Side-chain changes in a minibinder against a DinB family protein

Covering an exposed hydrophobic patch requires side chains that fit it closely enough to exclude water, without stranding the polar groups at its edge. The site on this DinB family protein from Cytophagales posed that problem, with phenylalanines, leucines and prolines lying beside lysines and histidines. All structures here were computed, and every judgment of binding came from a prediction about the interface rather than a measurement.

Target sequence: MEQNELRQKLTEAYNVFISTVRKLPDAEFVLSTNGKWAGGQQLAHIIKSVSPVNFAFALPDFVLKMAFGKANRPSRTYQQLVEKYQGKLAQGGKAPKQFVPKSVTLNQREVLIKKLEKLIATLNKRIDRLSEKQLDELLLPHPLMGKLTFREMIYFTIYHSQHHEKQITANLKNQNT

Starting binder, 70 residues: SELADLFEEMEEDPEVAQFFGLSKKDHKRYMRMLIKAAKTGNKDDLKKAIEEIRSADPDALDSFFFAFLQ

Structure prediction before any mutation:
Amino acid sequence: MEQNELRQKLTEAYNVFISTVRKLPDAEFVLSTNGKWAGGQQLAHIIKSVSPVNFAFALPDFVLKMAFGKANRPSRTYQQLVEKYQGKLAQGGKAPKQFVPKSVTLNQREVLIKKLEKLIATLNKRIDRLSEKQLDELLLPHPLMGKLTFREMIYFTIYHSQHHEKQITANLKNQNT
Amino acid sequence: SELADLFEEMEEDPEVAQFFGLSKKDHKRYMRMLIKAAKTGNKDDLKKAIEEIRSADPDALDSFFFAFLQ
């Protein structure tokens, strides 16, 4: 995906995630059941995953290159990146316990949604300033996948919202059981 | 400088501080080292700060994005 499509898909994916979280019944937003995260925990988790990407995309190239080097391979395709992530999850990848989200109160729902909207808007502005060369040259670490190009990190950021949105909707289907 | 301002924002944001898999003290210390180096405007000072962090804690720079495992 080129820069314009990356920004479009990022916006679309996060609009869907936000709509799902905003429309959750209060109980499903607040209460964790059967060892599954509540909707508020999902929202907090997604914010925590996007926040450092925002900061990293603001860093000058020379800082990023000093810290993480330059890519020596092409970016994976979106499908290849998603398949790699799904494969790492299937091997038992789990968040360390310090990253498991705390409970979120009902009155925080709209505050956190607005925070996520602002994070995505800012990230899109920062992506807009990057060339296609920078998207494939600059690297960030991912705890499951190793060093990713900026393009690949955007692919992950898009898919990650969809992955967690599906967890929310799957939990709703089970609410009668 | 603009870079120093960005590092100060990273150091002060409680959401960013939680992402490194580091103690709050180590995260704050490392961000302050980067802020100090960025304020000099000398790239060599920033390079030294990054290498000092990497030497003290080889995984610190790679811990940047720990929130993504599920």

In the starting model, binder helix 1 lay against target F55, A58 and L59, and the following loop reached target K48. Helix 3 met target F62 and M66, while helix 4 ran past target P52 and the segment from L140 to L144. Each variant was compared with the parent sequence, meaning the best design up to that point, and a change was carried forward only if the calculation favored it. All changes were in the binder.

F66E, in helix 4, was strongly disfavored by the calculation. The phenylalanine had rested against target P96 and F99, and with glutamate the binder could not be placed reliably. A carboxylate is costly to remove from water, and these nonpolar neighbors probably offered little in return.

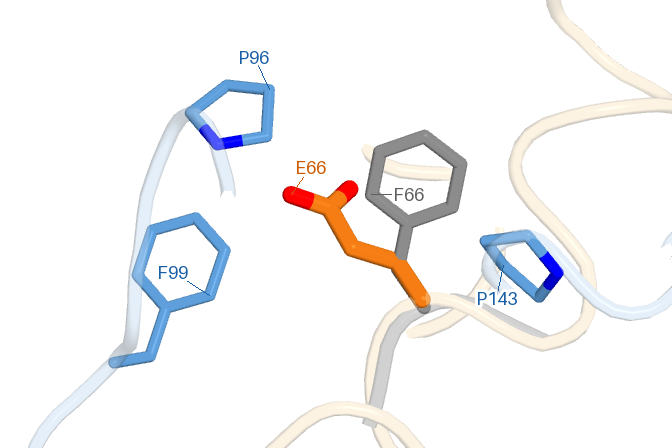
F66E near target P96, F99 and P143, with the old side chain in gray, the new one in orange and target residues in blue. Throughout, dashed lines are the polar contacts of just the one model drawn; some don't hold up in repeat predictions, and the text doesn't count them.

The F64Y variant was expected to be a weaker binder. This helix 4 ring had packed against target P52, which tyrosine only grazed. Binder F66 also lost target P96, and binder L69 lost target K94, suggesting that one added hydroxyl could alter the seating of the helix.

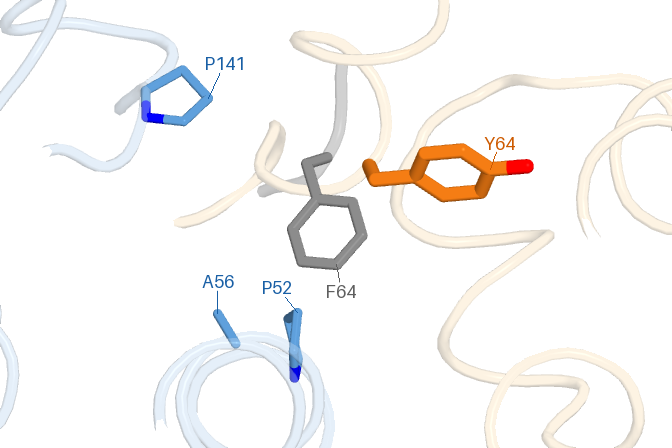
F64Y with target P52, A56 and P141.

The calculation disfavored F68L, near the end of helix 4. Phenylalanine had fitted among target S49, H142, P143 and F156, whereas leucine lay against target P52 and made a backbone hydrogen bond to S49. Binder F66 and L69 lost contacts along target K94 to P96. In this sequence, the cost seemed to come from the helix end settling in a different place.

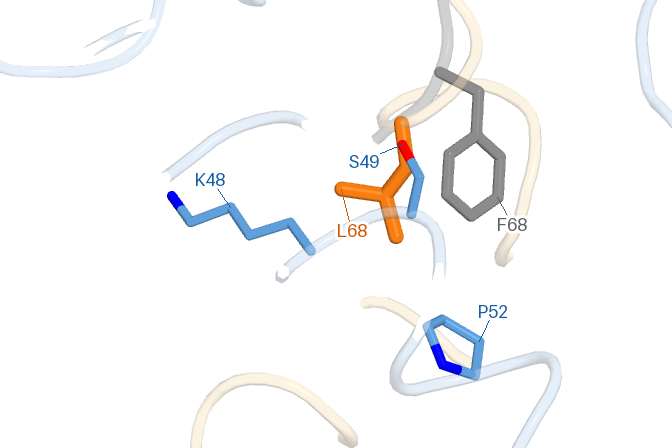
F68L near target K48, S49 and P52, with the old binder laid onto the new pose.

F65Y gave a weaker predicted binder. Binder F65, also in helix 4, had occupied a nonpolar patch formed by target P52, V53, L140 and P141. Tyrosine met target P143 instead, and binder F64, F66 and L69 each lost contact with a partner. The patch may have been a poor place to bury a hydroxyl.

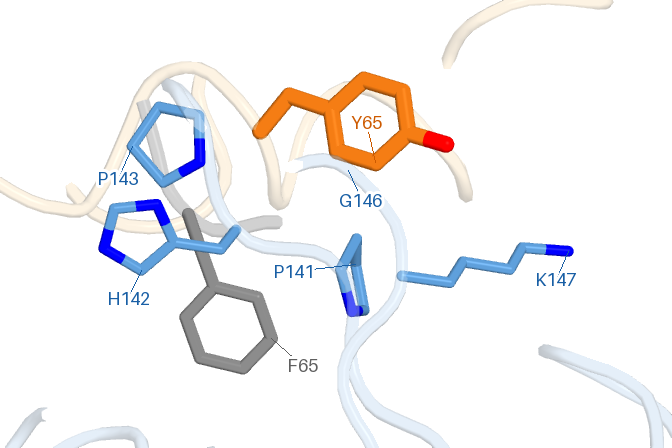
F65Y near target P141, H142, P143 and K147, with the old binder laid onto the new pose.

L61F was disfavored by the calculation. The leucine, earlier in helix 4, had only brushed target F68 and P141, yet the variant had no dependable bound arrangement. There may have been too little room for a rigid ring, although such light contacts did not establish a cause.

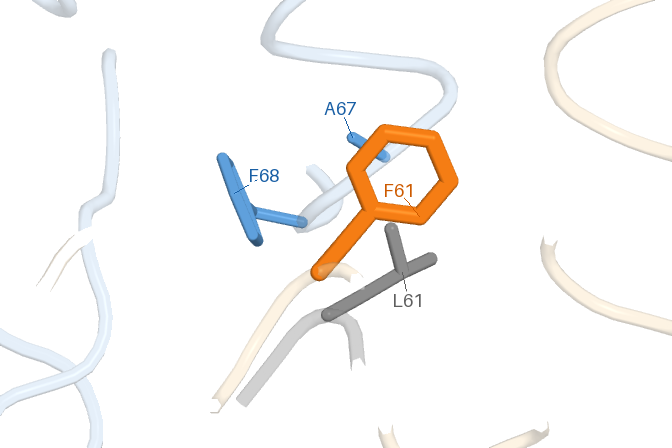
L61F beside target A67 and F68.

With F19L, in the loop after helix 1, the design was expected to bind more weakly. Phenylalanine had touched target K48 and P52, and leucine kept only P52. Binder E9, D13 and V16 all came away from target F55, while binder F7 gained it. That rearrangement may have mattered more than the missing ring itself.

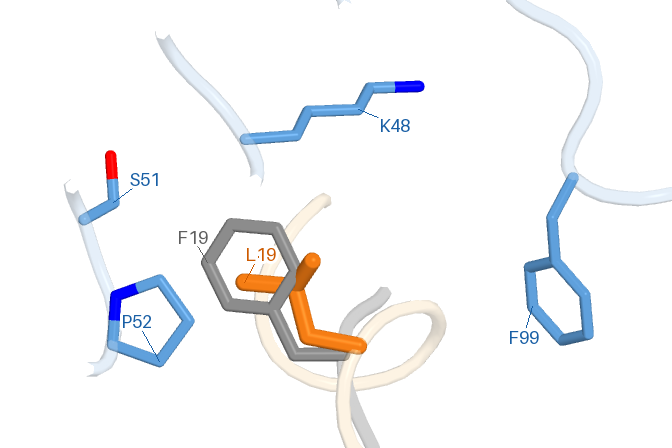
F19L with target K48, S51, P52 and F99.

M10I, in helix 1, also produced a weaker predicted binder. Both side chains reached target F55, but binder E9, D13 and V16 again lost it. New contacts from binder F7 to target F55 and binder D62 to target P141 did not compensate. Isoleucine branches close to the backbone and perhaps accommodated the target ring less easily than flexible methionine.

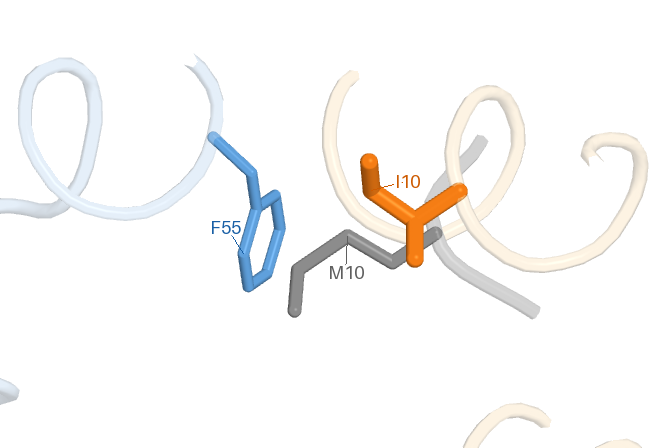
M10I beside target F55.

The calculation favored F19Q, which became part of the parent sequence. Glutamine gave up the ring's packing against target K48 and P52 and only skimmed target F99. Elsewhere, binder E15 gained target I47, binder F20 gained target F99, and binder D62 gained target P141. Binder F64 loosened from target P52, and binder F66 left target P96 and F99. Since leucine had been disfavored here, a plausible reading was that a polar residue, comfortable in water, let its neighbors find better positions.

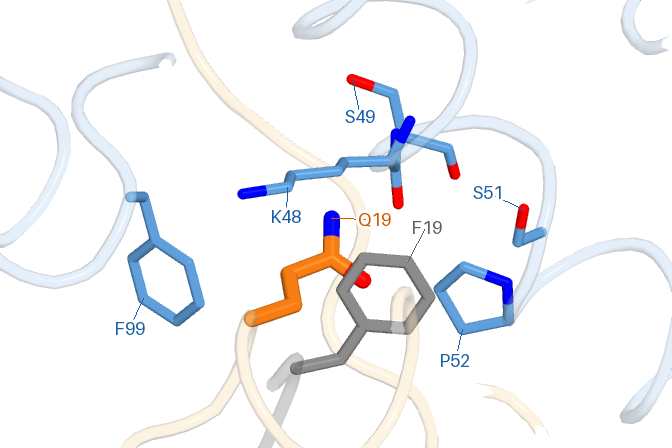
F19Q with target K48, S49, S51, P52 and F99.

F64Y, now made alongside Q19, was expected to give a much weaker binder. Neither ring did more than graze target P52, so local contacts did not explain the result. Farther away, binder L6 lost target L59, and target F55 exchanged binder E9 and D13 for F7 and F65.

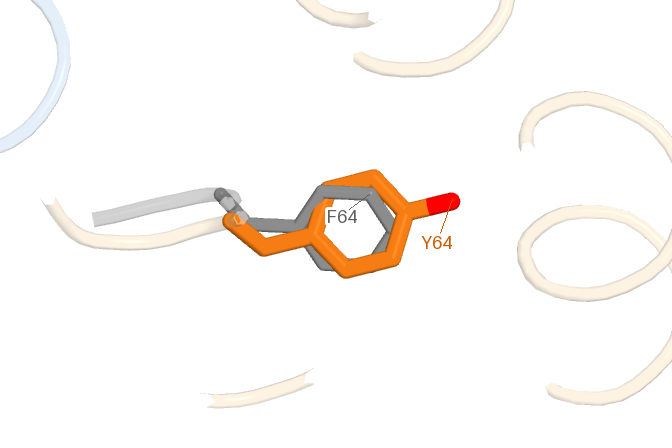
F64Y, with no target residue close enough to be drawn.

Repeating F66E in this parent sequence was strongly disfavored. The phenylalanine now lay against target P141 and P143, and glutamate again left the model without a trustworthy placement. The ring's partners had changed but were still nonpolar, which probably made a charge unsuitable in both settings.

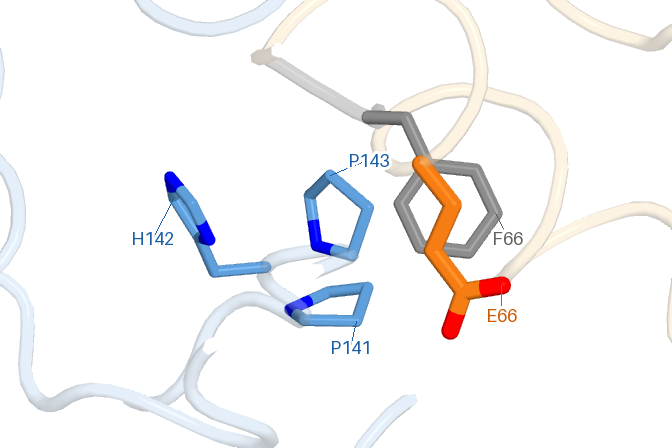
F66E near target P141, H142 and P143.

The F7I variant was predicted to bind much more weakly. Binder F7 had extended from helix 1 to target L59, and no reliable complex emerged with isoleucine. Hydrophobic character alone was apparently insufficient, and the ring's reach or its support of the binder's own fold may have been needed.

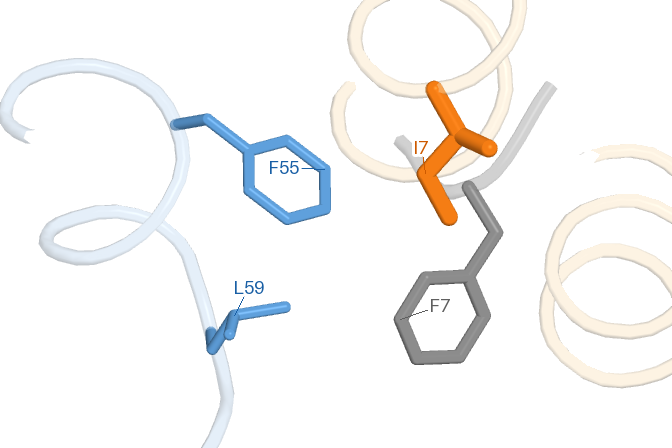
F7I beside target F55 and L59.

The calculation strongly disfavored F65N. In this parent sequence, binder F65 sat against target A56, L59 and F68, whereas asparagine met only target P143. New contacts appeared, including a salt bridge from binder D62 to target K147, but binder D13, E15 and F20 lost target F55, I47 and F99, respectively. A small amide was probably unable to cover the surface that the ring had covered.

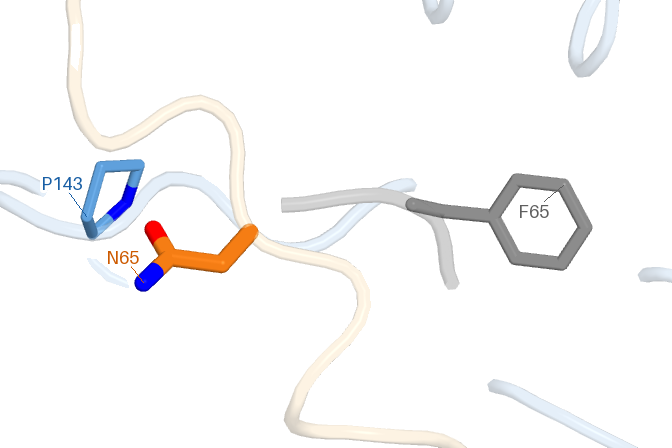
F65N near target P143, with the old binder laid onto the new pose.

F65Y, tried again with Q19 present, gave a much weaker predicted binder. Tyrosine kept target A56 and F68, lost L59, and added P52, L140 and P141. However, the binder shifted, drawing its L6 off target L59 and its E9 and D13 off target F55. Accommodating the hydroxyl seemed to cost packing elsewhere, even though the tyrosine itself was well surrounded.

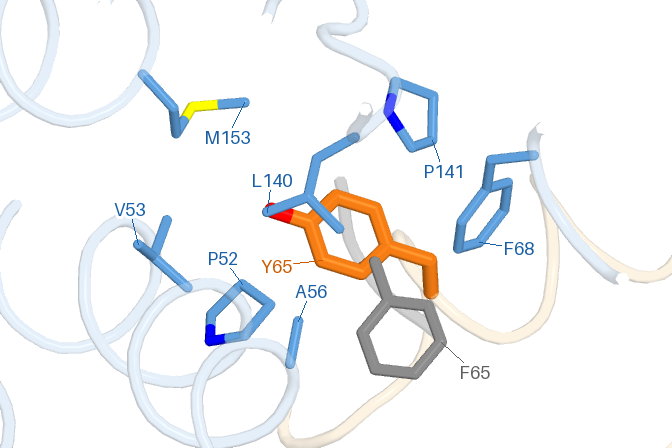
F65Y among target P52, V53, A56, F68, L140 and P141.

F65R was likewise heavily disfavored. Arginine left the patch at target A56, L59 and F68 and made only glancing contact with target F99 and P143. Binder F64 picked up target P141, but the contacts that binder E15, F20 and D62 had gained with Q19 disappeared. Together with asparagine and tyrosine, this suggested that position 65 needed a nonpolar side chain as well as bulk.

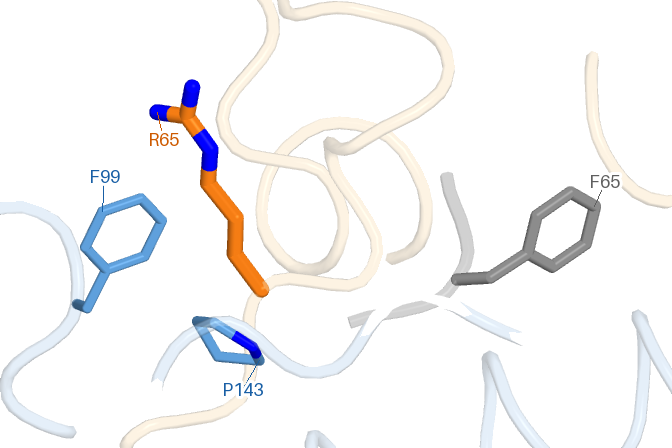
F65R near target F99 and P143, with the old binder laid onto the new pose.

L46A, in helix 3, was expected to weaken binding. Alanine still touched target F62, as leucine had, but the binder moved. Its L3 lost target P60, and its L6 and F7 lost target L59. New salt bridges from binder E2 to target R126 and binder E15 to target K48 did not make up the difference. The longer leucine may have acted as a spacer that kept helix 1 aligned.

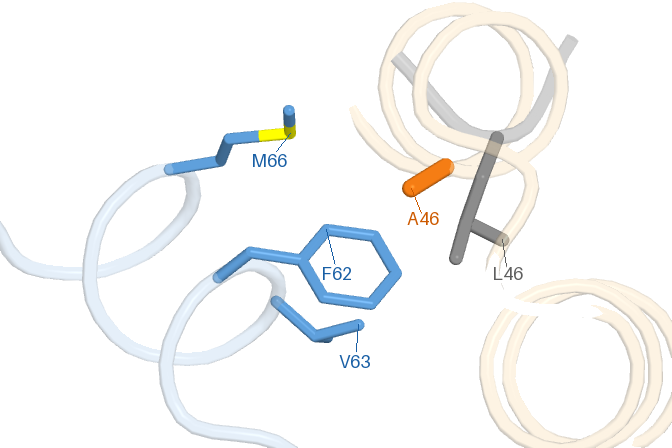
L46A with target F62, V63 and M66.

F68L, repeated with Q19 present, was expected to give a much stronger binder and joined the parent sequence. Binder F68 had by now left its starting pocket, lying against target F99 with a backbone hydrogen bond to target S49. Leucine entered that pocket, meeting target S49, H142, P143, M153 and F156. Binder E15 gained a salt bridge to target K48 and packing against K115, and binder L61 gained target F68, although binder F65 lost target L59. The same change had earlier given up the pocket and now recovered it, which probably explained the reversal. The two backgrounds differed only at position 19.

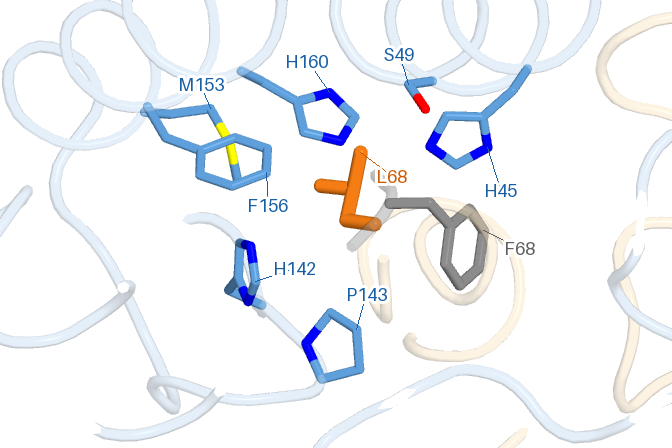
F68L among target H45, S49, H142, P143, M153, F156 and H160.

The calculation strongly disfavored L61Y. Binder L61 was now settled against target A67 and F68, and with tyrosine no credible bound position was found. Phenylalanine had also been disfavored here, so the bulk and flat shape of the ring were likelier causes than the hydroxyl alone.

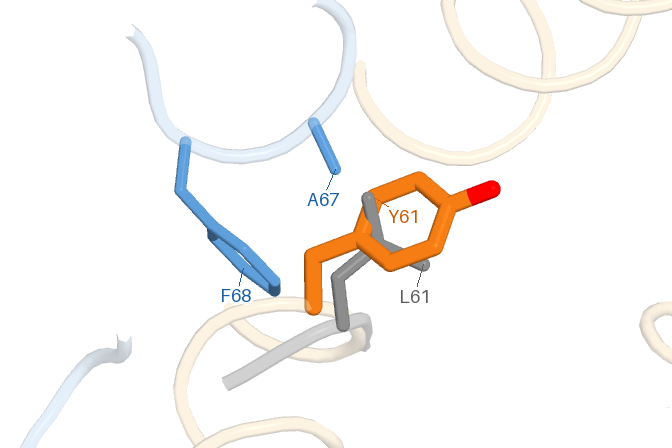
L61Y beside target A67 and F68, with the variant laid onto the earlier design's pose.

With L6A, in helix 1, predicted binding became much weaker. Leucine had spanned target F55, A58 and L59, and the alanine variant could not be positioned with confidence. Alanine suits helices well, so the loss probably came from a methyl group being too short to cover this patch.

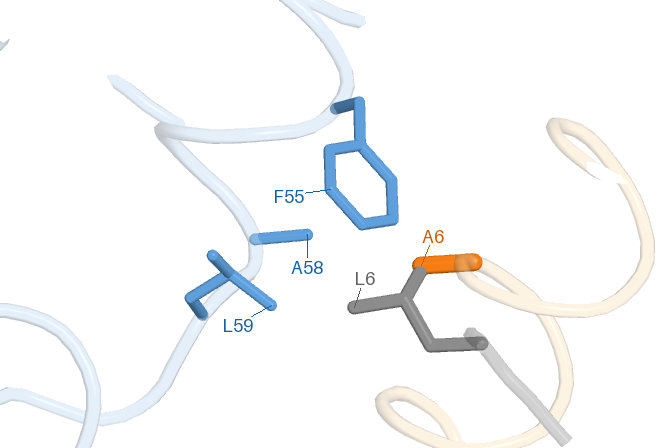
L6A with target F55, A58 and L59.

The best design overall carried F19Q+F68L. Its interface was modelled with confidence, and it was expected to be a much stronger binder than the starting design.

Final sequence: SELADLFEEMEEDPEVAQQFGLSKKDHKRYMRMLIKAAKTGNKDDLKKAIEEIRSADPDALDSFFFALLQ

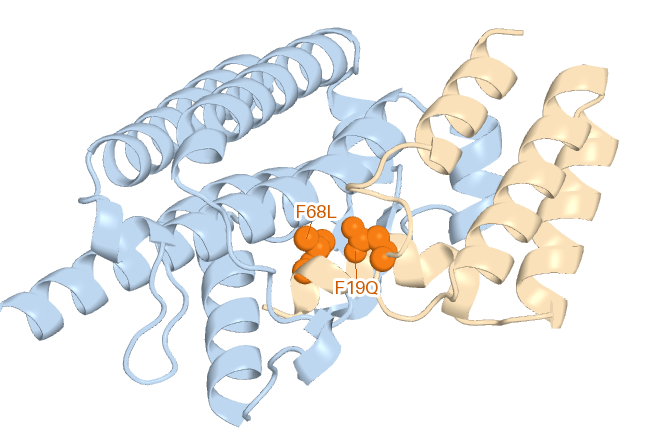
The whole final complex, with the target in pale blue, the binder in pale orange and the side chains changed by F19Q+F68L as orange spheres.

The predictions favored a binder that covered this target with closely fitted nonpolar side chains. Binder L6, F7 and M10 served the surface around target F55 and L59, and binder L46 met target F62. Shortening either leucine to alanine, or putting isoleucine at 7 or 10, was disfavored. In helix 4, the calculation preferred leucine to an aromatic ring at 61, and phenylalanine to every replacement tried at 64, 65 and 66. Added hydroxyls at 64 and 65, an amide at 65 and charges at 65 and 66 were the features to avoid.

The calculation also favored polar glutamine at binder position 19 and, only in its company, leucine at 68 in the pocket lined by target H142, P143, M153 and F156. Polar contacts bordered this packing in the final model, though no variant tested them directly: binder E15 paired with target K48 and K115, binder R54 bonded to the backbone of target M66 and A67, and the backbone of binder Q70 bonded to target H45, Y85, H160 and H164. Overall, the predictions favored side chains that filled their own part of the site while leaving helix 1 and its loop seated around target F55.